# Side-chain changes in a nanobody against a PTS EIIA domain

The starting design was a 117-residue nanobody modelled against a PTS EIIA type-2 domain-containing protein from Lactobacillaceae. All structures and binding effects reported here were computed rather than measured.

Target sequence: MITSCRQEDALTELERAVTQQHVIDKPIDQLVDDIKKREQLGSTEIYPGIMMPHINEPYVNQTTVVVTRFTQQAKLLGHSGIRAAIFVLTNGATDALAEFMHLLVDPRPFEYLLDRHHTNADVKNYFIKGGEN

Starting nanobody: EVQLVESGGGLVQPGGSLRLSCAASGGTISYFITGWFRQAPGKEREFVAAINTELGATAYADSVKGRFTISADNSKNTAYLQMNSLKPEDTAVYYCAKMGSRAPRDWGQGTLVTVSS

Folding the sequences together gives this model.
Amino acid sequence: MITSCRQEDALTELERAVTQQHVIDKPIDQLVDDIKKREQLGSTEIYPGIMMPHINEPYVNQTTVVVTRFTQQAKLLGHSGIRAAIFVLTNGATDALAEFMHLLVDPRPFEYLLDRHHTNADVKNYFIKGGEN
Amino acid sequence: EVQLVESGGGLVQPGGSLRLSCAASGGTISYFITGWFRQAPGKEREFVAAINTELGATAYADSVKGRFTISADNSKNTAYLQMNSLKPEDTAVYYCAKMGSRAPRDWGQGTLVTVSS
Repeated sequence: MITSCRQEDALTELERAVTQQHVIDKPIDQLVDDIKKREQLGSTEIYPGIMMPHINEPYVNQTTVVVTRFTQQAKLLGHSGIRAAIFVLTNGATDALAEFMHLLVDPRPFEYLLDRHHTNADVKNYFIKGGEN
Repeated sequence: EVQLVESGGGLVQPGGSLRLSCAASGGTISYFITGWFRQAPGKEREFVAAINTELGATAYADSVKGRFTISADNSKNTAYLQMNSLKPEDTAVYYCAKMGSRAPRDWGQGTLVTVSS
């Protein structure tokens, strides 16, 4: 799910998406805590101003990607100047993750995401089509 | 600031094998996506393979699928590209890079692979 939100809303949008699709077998607070713990080991920034917080845990029922972007630069998970987050939840390697990896090796998807002329629907379609538009 | 240094290139016959190394310093290789790219004379740099060990995810260009394998050894802070069944069209300078970092990536010197009969 892709939304435009303020920094404090990014974790709320993650929680909403995860709950509505029954993505995890644990309480939502445990997911948030695990994301925070992973970020403490090292920044998940994958492009200037874009984080990719991620979890690879057995309690994840299906590989899920949640893309959020902010209307203004914000602080997220202790990092300032953040403009978007790509949350990746998985319980192991999948073909879907391999396809998603192709998207991440090119700067163009990140530049597309940050271009505010693109609607949330435009961004979702871009990521579903593997970067073709 | 993460620094990546390529090594392991050389001259090899068609059908041969070669393993490239990408040694990281100033950062932990498992925390980012490491990618291999190559550039043949007169051609644009092209993607070859990428890995993120935390997600257990890899990606390959179609031209190398089944022949090349990317891996990482976190204890040595190093990624590898195992290249098998090499063809003359694999001849290029090979570069490794941290994916998704700021702006156009700073490319190192690379390591030359020549596949020639």

Residues are numbered sequentially along each chain, not by an antibody scheme.

In CDR1, Tyr31 lay against target Arg38 and Leu41, and Ile33 against Met101 and Leu104. In CDR2, Glu54 formed a salt bridge with target Arg38 and hydrogen bonds with His54 and Asn56, while Leu55 rested on strand residues His54 and Val88. Binder Phe47, Asn52, Ala57, Ala59, Tyr60 and Met99 covered the target's helical stretch from Met101 to Val105. In CDR3, Gly100 made a backbone hydrogen bond with target Tyr47, and Arg102 paired with Glu45.

## Valine in place of Ile33

Against the running best, still the starting design, valine in place of Ile33 was predicted to give a poorer binder. It kept target Met101 but lost Leu104, and the bond from binder Gly100 to Tyr47 disappeared. Poorer coverage of this hydrophobic patch may explain the loss.

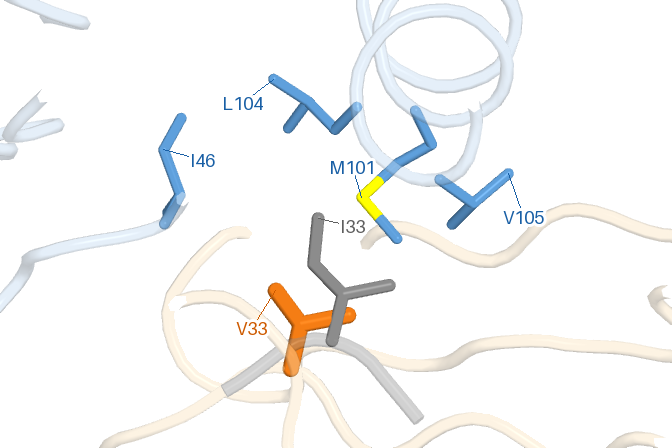
Valine in place of Ile33 near target Met101 and Leu104, with the old side chain gray, the new one orange and target residues blue. In every panel, a dashed line is a polar contact in that particular model; only those that persist from model to model count as bonds in the text.

## Glutamate in place of Gly100

Glutamate in place of Gly100 was a predicted loss for binding. The backbone bond with target Tyr47 gave way to faint contact with Ser43 and Glu45. The loop may have needed glycine's flexibility or small size.

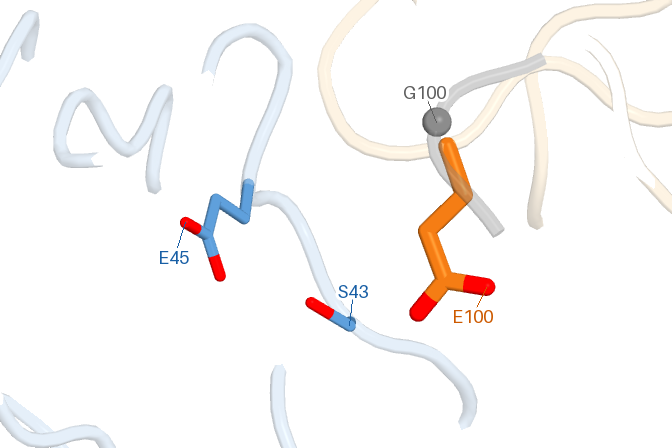
Glutamate in place of Gly100 near target Ser43 and Glu45, with the old binder laid onto the new pose.

## Leucine in place of Tyr31, arginine in place of Met99

With leucine in place of Tyr31 and arginine in place of Met99, predicted binding stayed put. Leu31 gave up the ring's packing against target Arg38 and Leu41 for a backbone hydrogen bond to Arg38. Arg99 kept Val105, reached Ile46 and hydrogen-bonded to the backbone of Leu104 and Val105. Gains and losses may have cancelled, and neither change was retained.

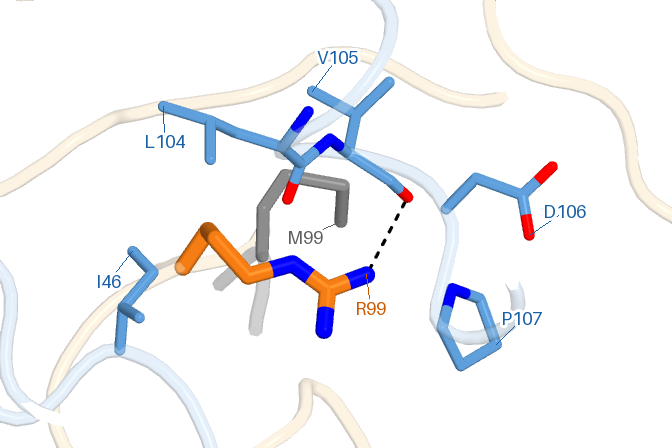
Arginine in place of Met99 near target Ile46, Leu104 and Val105.

## Leucine in place of Ile51, methionine in place of Glu54

Leucine in place of Ile51 was tried with methionine in place of Glu54, and modelled binding dropped. Position 51 had scarcely met the target. Met54 still lay against target Arg38 but could not replace the salt bridge, and the bonds to His54 and Asn56 vanished, as did binder Tyr31's packing with Arg38. The lost polar network was the likelier cause, although it was not isolated.

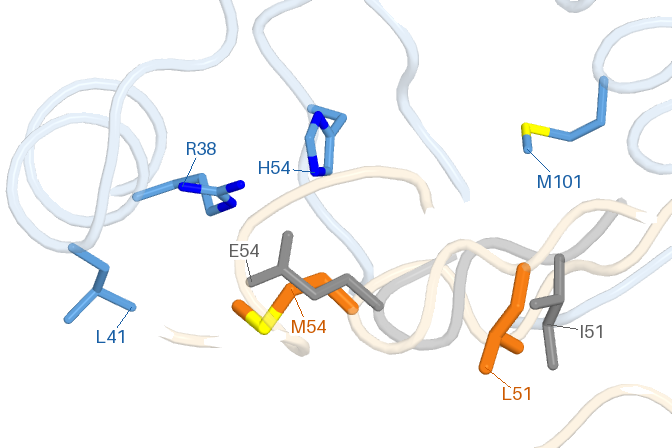
Methionine in place of Glu54 and leucine in place of Ile51, with target Arg38, His54 and Met101.

## Glutamate in place of Met99

With glutamate in place of Met99, the binder was expected to hold the target far more loosely than the running best did. No reliable pose emerged, so the new contacts were unknown. A carboxylate plausibly suited the hydrophobic surface at target Val105 poorly.

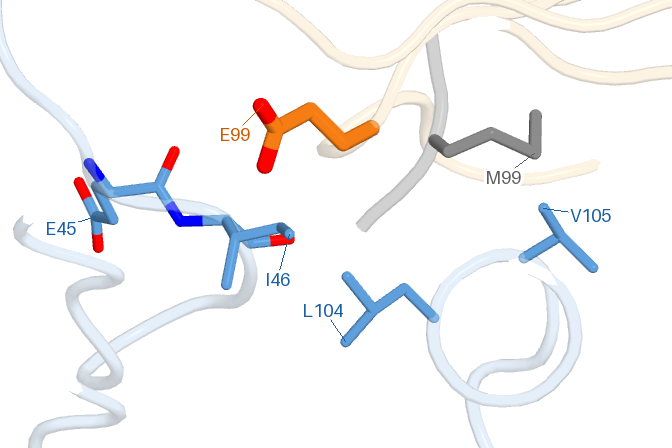
Glutamate in place of Met99, laid onto the earlier design's pose near target Glu45, Leu104 and Val105.

## Glutamate in place of Leu55

The computed verdict on glutamate in place of Leu55 was much worse binding. This variant could not be placed with confidence either. Leucine had covered target His54 and Val88, where burying a charge would probably be costly.

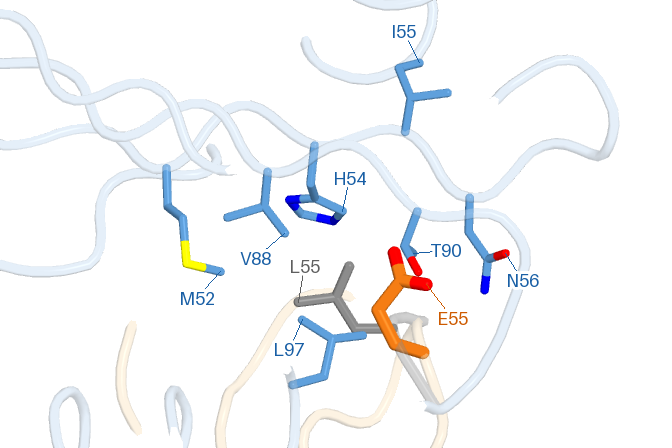
Glutamate in place of Leu55, laid onto the earlier design's pose near target His54, Val88 and Leu97.

## Leucine in place of Asn52, valine in place of Ser101

Against the running best, leucine in place of Asn52 with valine in place of Ser101 was predicted to give a better binder. Leu52 met target Met101 as asparagine had, but with a nonpolar side chain that may have suited it better. Val101, like the serine, only grazed the target loop around Ile46, and binder Glu54 gained packing against His54. The credit could not be divided, and both changes entered the new running best.

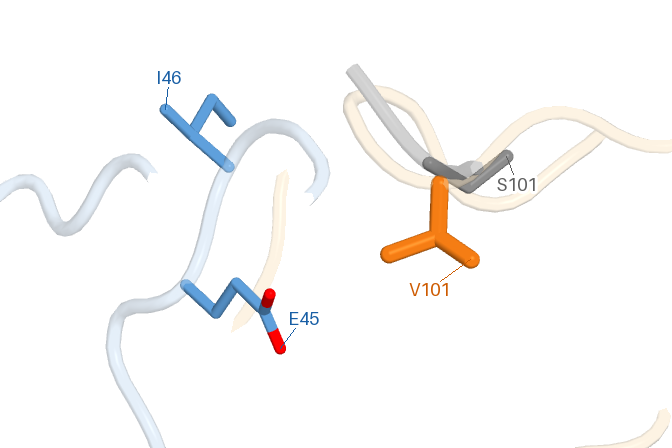
Valine in place of Ser101 near target Glu45 and Ile46.

## Glycine in place of Ala50, proline in place of Ala59

Glycine in place of Ala50 with proline in place of Ala59 was a computed loss for binding. Gly50 gave up slight contact with target Met101 and Val105, while Pro59 preserved contact with Met101 and His102. Binder Ile33 lost Leu104, suggesting a less snug fit along the helix.

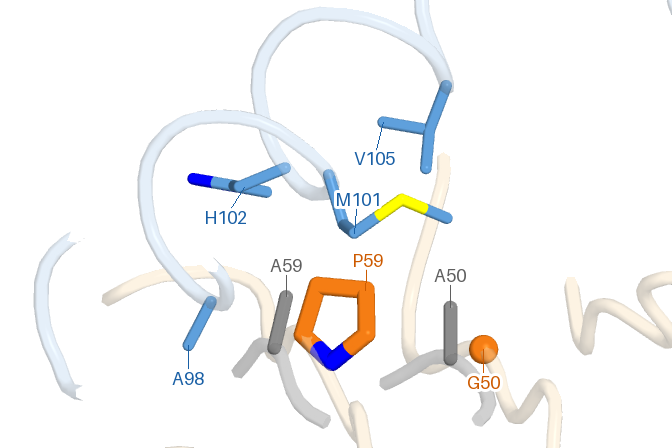
Proline in place of Ala59 and glycine in place of Ala50, near target Met101, His102 and Val105.

## Phenylalanine in place of Tyr31, proline in place of Leu55

With phenylalanine in place of Tyr31 and proline in place of Leu55, predicted binding went down. Phe31 kept target Arg38 and Leu41 and added a backbone bond to His54. Pro55 left His54 and Val88 for Asn56, Gly92, Thr94 and Leu97. Binder Glu54 lost its salt bridge and its bond to His54, so a rearranged CDR2 probably outweighed the new contacts.

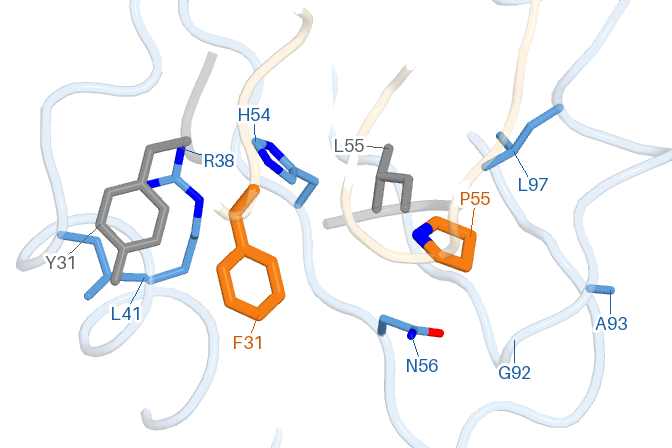
Proline in place of Leu55 and phenylalanine in place of Tyr31, with target Arg38, His54, Asn56 and Leu97.

## Leucine in place of Thr58, lysine in place of Gly100

When leucine in place of Thr58 was combined with lysine in place of Gly100, modelled binding fell. Position 58 still only brushed target Ala98 and Met101. Gly100, by now loosely beside target Ile46 and Tyr47, became a lysine equally loose beside Glu45 and Ile46. Binder Val101 gained Tyr47, and the contacts did not explain the decline.

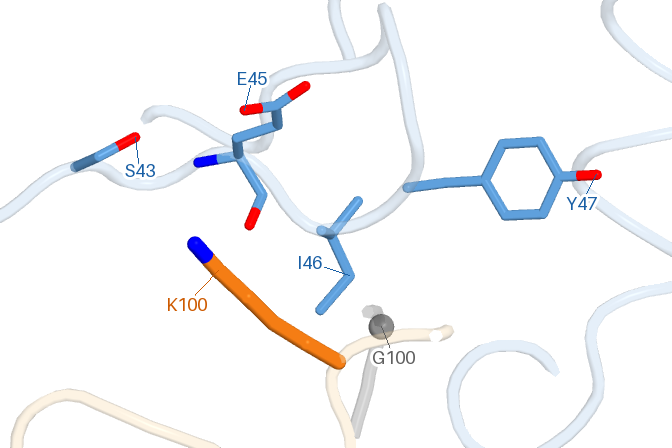
Lysine in place of Gly100 near target Glu45, Ile46 and Tyr47.

## Histidine in place of Tyr31, phenylalanine in place of Leu55

With histidine in place of Tyr31 and phenylalanine in place of Leu55, the predicted hold was far looser than that of the running best. His31 lost packing against target Arg38, and binder Glu54 against His54. Phe55 kept leucine's partners and added Asn56, Thr90, Leu97 and a backbone bond with Ala93. Its bulk may have disturbed neighbouring interactions, though histidine could share the blame.

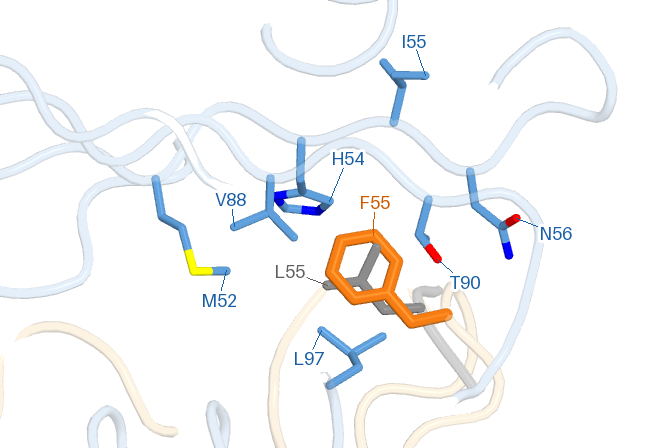
Phenylalanine in place of Leu55 near target His54, Val88, Thr90 and Leu97.

## Alanine in place of Leu55, tyrosine in place of Gly100

For alanine in place of Leu55 with tyrosine in place of Gly100, the computed verdict was sharply worsened binding. Ala55 lost target His54 and Val88, while Tyr100 spread across Ser43, Thr44, Ile46 and Met52. Binder Tyr31 lost its packing with Arg38, and Glu54 its bond to Asn56. The new aromatic contact apparently could not offset these losses.

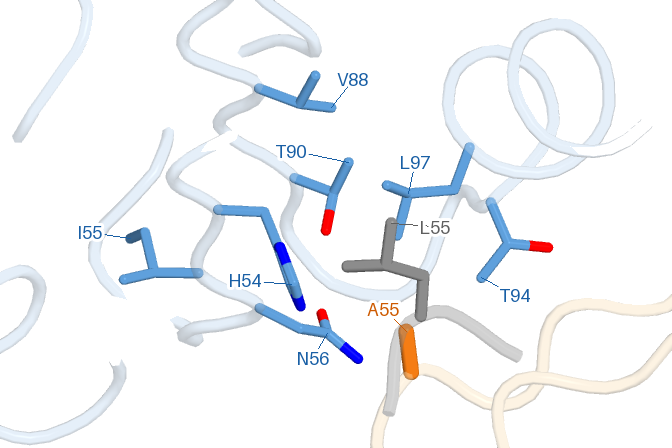
Alanine in place of Leu55 near target His54, Asn56, Val88 and Leu97.

## Glycine in place of Leu52 and Thr58

Against the running best, glycine in place of both Leu52 and Thr58 was predicted to leave a poorer binder. Position 58 stayed peripheral, but Gly52 hardly reached target Met101, and binder Ile33 lost Leu104. Reduced hydrophobic cover and a more flexible CDR2 were both plausible causes.

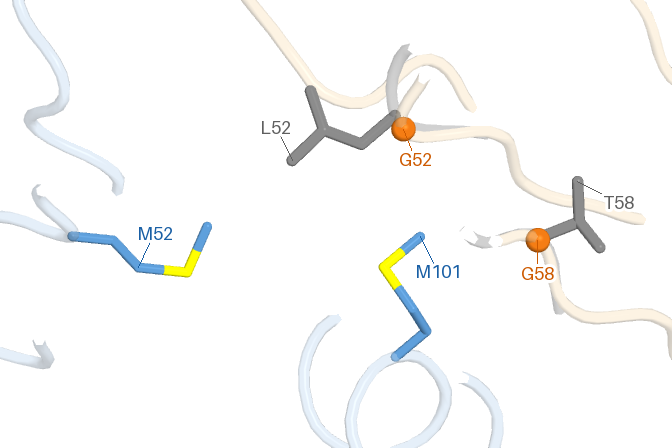
Glycine in place of Leu52 and Thr58, with target Met52 and Met101.

## Phenylalanine in place of Tyr31

Phenylalanine in place of Tyr31 was predicted to be binding-neutral and was not retained. The ring still lay against target Arg38 and Leu41, although the backbone bond to Arg38 was absent. The hydroxyl therefore seemed dispensable, pointing to Pro55 as the liability in the earlier pairing.

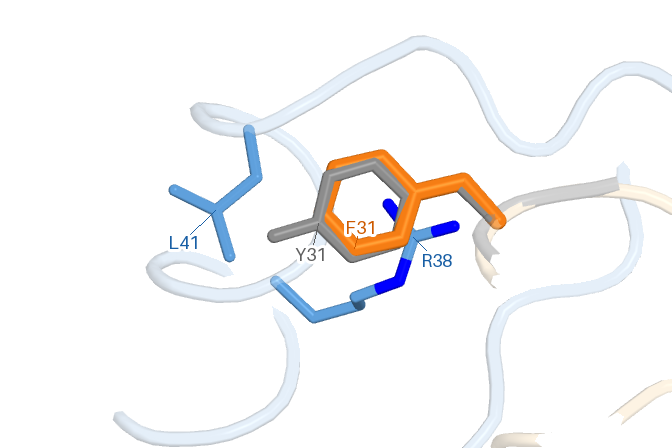
Phenylalanine in place of Tyr31 near target Arg38 and Leu41.

## Proline in place of Ile33

With proline in place of Ile33, predicted binding went up, and this design became the running best. Isoleucine had by then touched target Ile46, Met101 and Leu104; proline released Met101 but kept the others. Binder Ala59 also lost Met101, while Leu55 gained Thr90 and both Met99 and the Gly100 backbone engaged Leu104. Since valine had fared worse, the benefit probably came from proline's shape or rigidity rather than from smaller size alone.

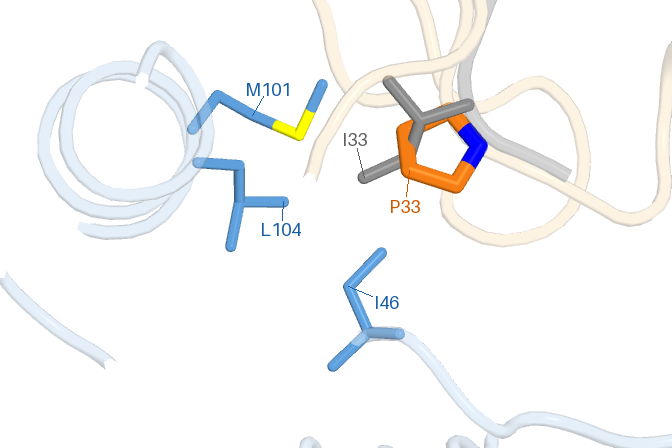
Proline in place of Ile33 near target Ile46, Met101 and Leu104.

## Histidine in place of Met99, alanine in place of Val101

Histidine in place of Met99 was tried with alanine in place of Val101, and modelled binding dropped steeply. His99 left target Leu104 and Val105 for Ile46, hydrogen-bonding to its backbone. Ala101 lost Tyr47, and binder Arg102 lost a bond to the Val105 backbone. Together the changes seemed to loosen CDR3 from the helix.

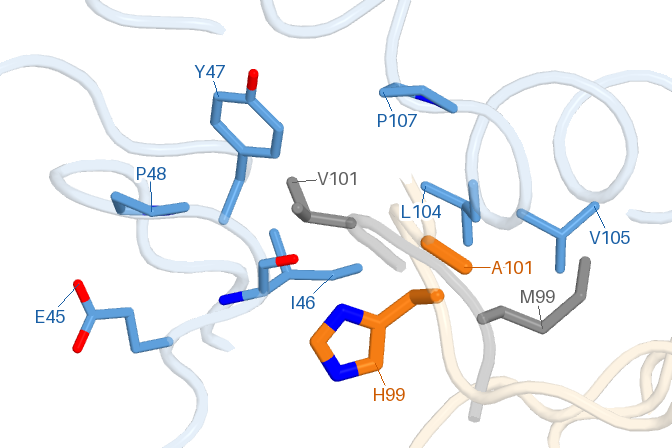
Histidine in place of Met99 and alanine in place of Val101, near target Ile46, Tyr47, Leu104 and Val105.

## What the target favoured

The best design overall carried Pro33, Leu52 and Val101. Its interface was modelled with confidence, and it was predicted to bind far better than the starting design.

Final nanobody: EVQLVESGGGLVQPGGSLRLSCAASGGTISYFPTGWFRQAPGKEREFVAAILTELGATAYADSVKGRFTISADNSKNTAYLQMNSLKPEDTAVYYCAKMGVRAPRDWGQGTLVTVSS

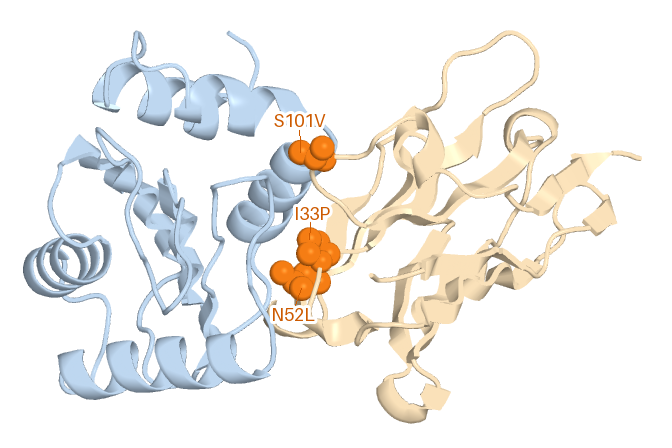
The final complex, with the target pale blue, the binder pale orange and side chains differing from the start as orange spheres.

The predictions favoured nonpolar cover for target Met101, Leu104 and Val105, supplied by binder Leu52, Pro33, Phe47 and Met99, with Val101 against target Tyr47. Arginine, which also has a long, flexible side chain, appeared tolerable at position 99. Beside target Arg38, they favoured Glu54, which also bonded to His54 and Asn56, and either tyrosine or phenylalanine at position 31. Leucine suited position 55, over target His54 and Val88, and glycine suited position 100; every design replacing either fared worse, although most carried a second change.

The predictions argued most clearly against glutamate at binder positions 55, 99 and 100, and valine at 33. Added contacts were generally a poor bargain when they came with a disturbed Glu54 network or less cover on target Leu104 and Val105.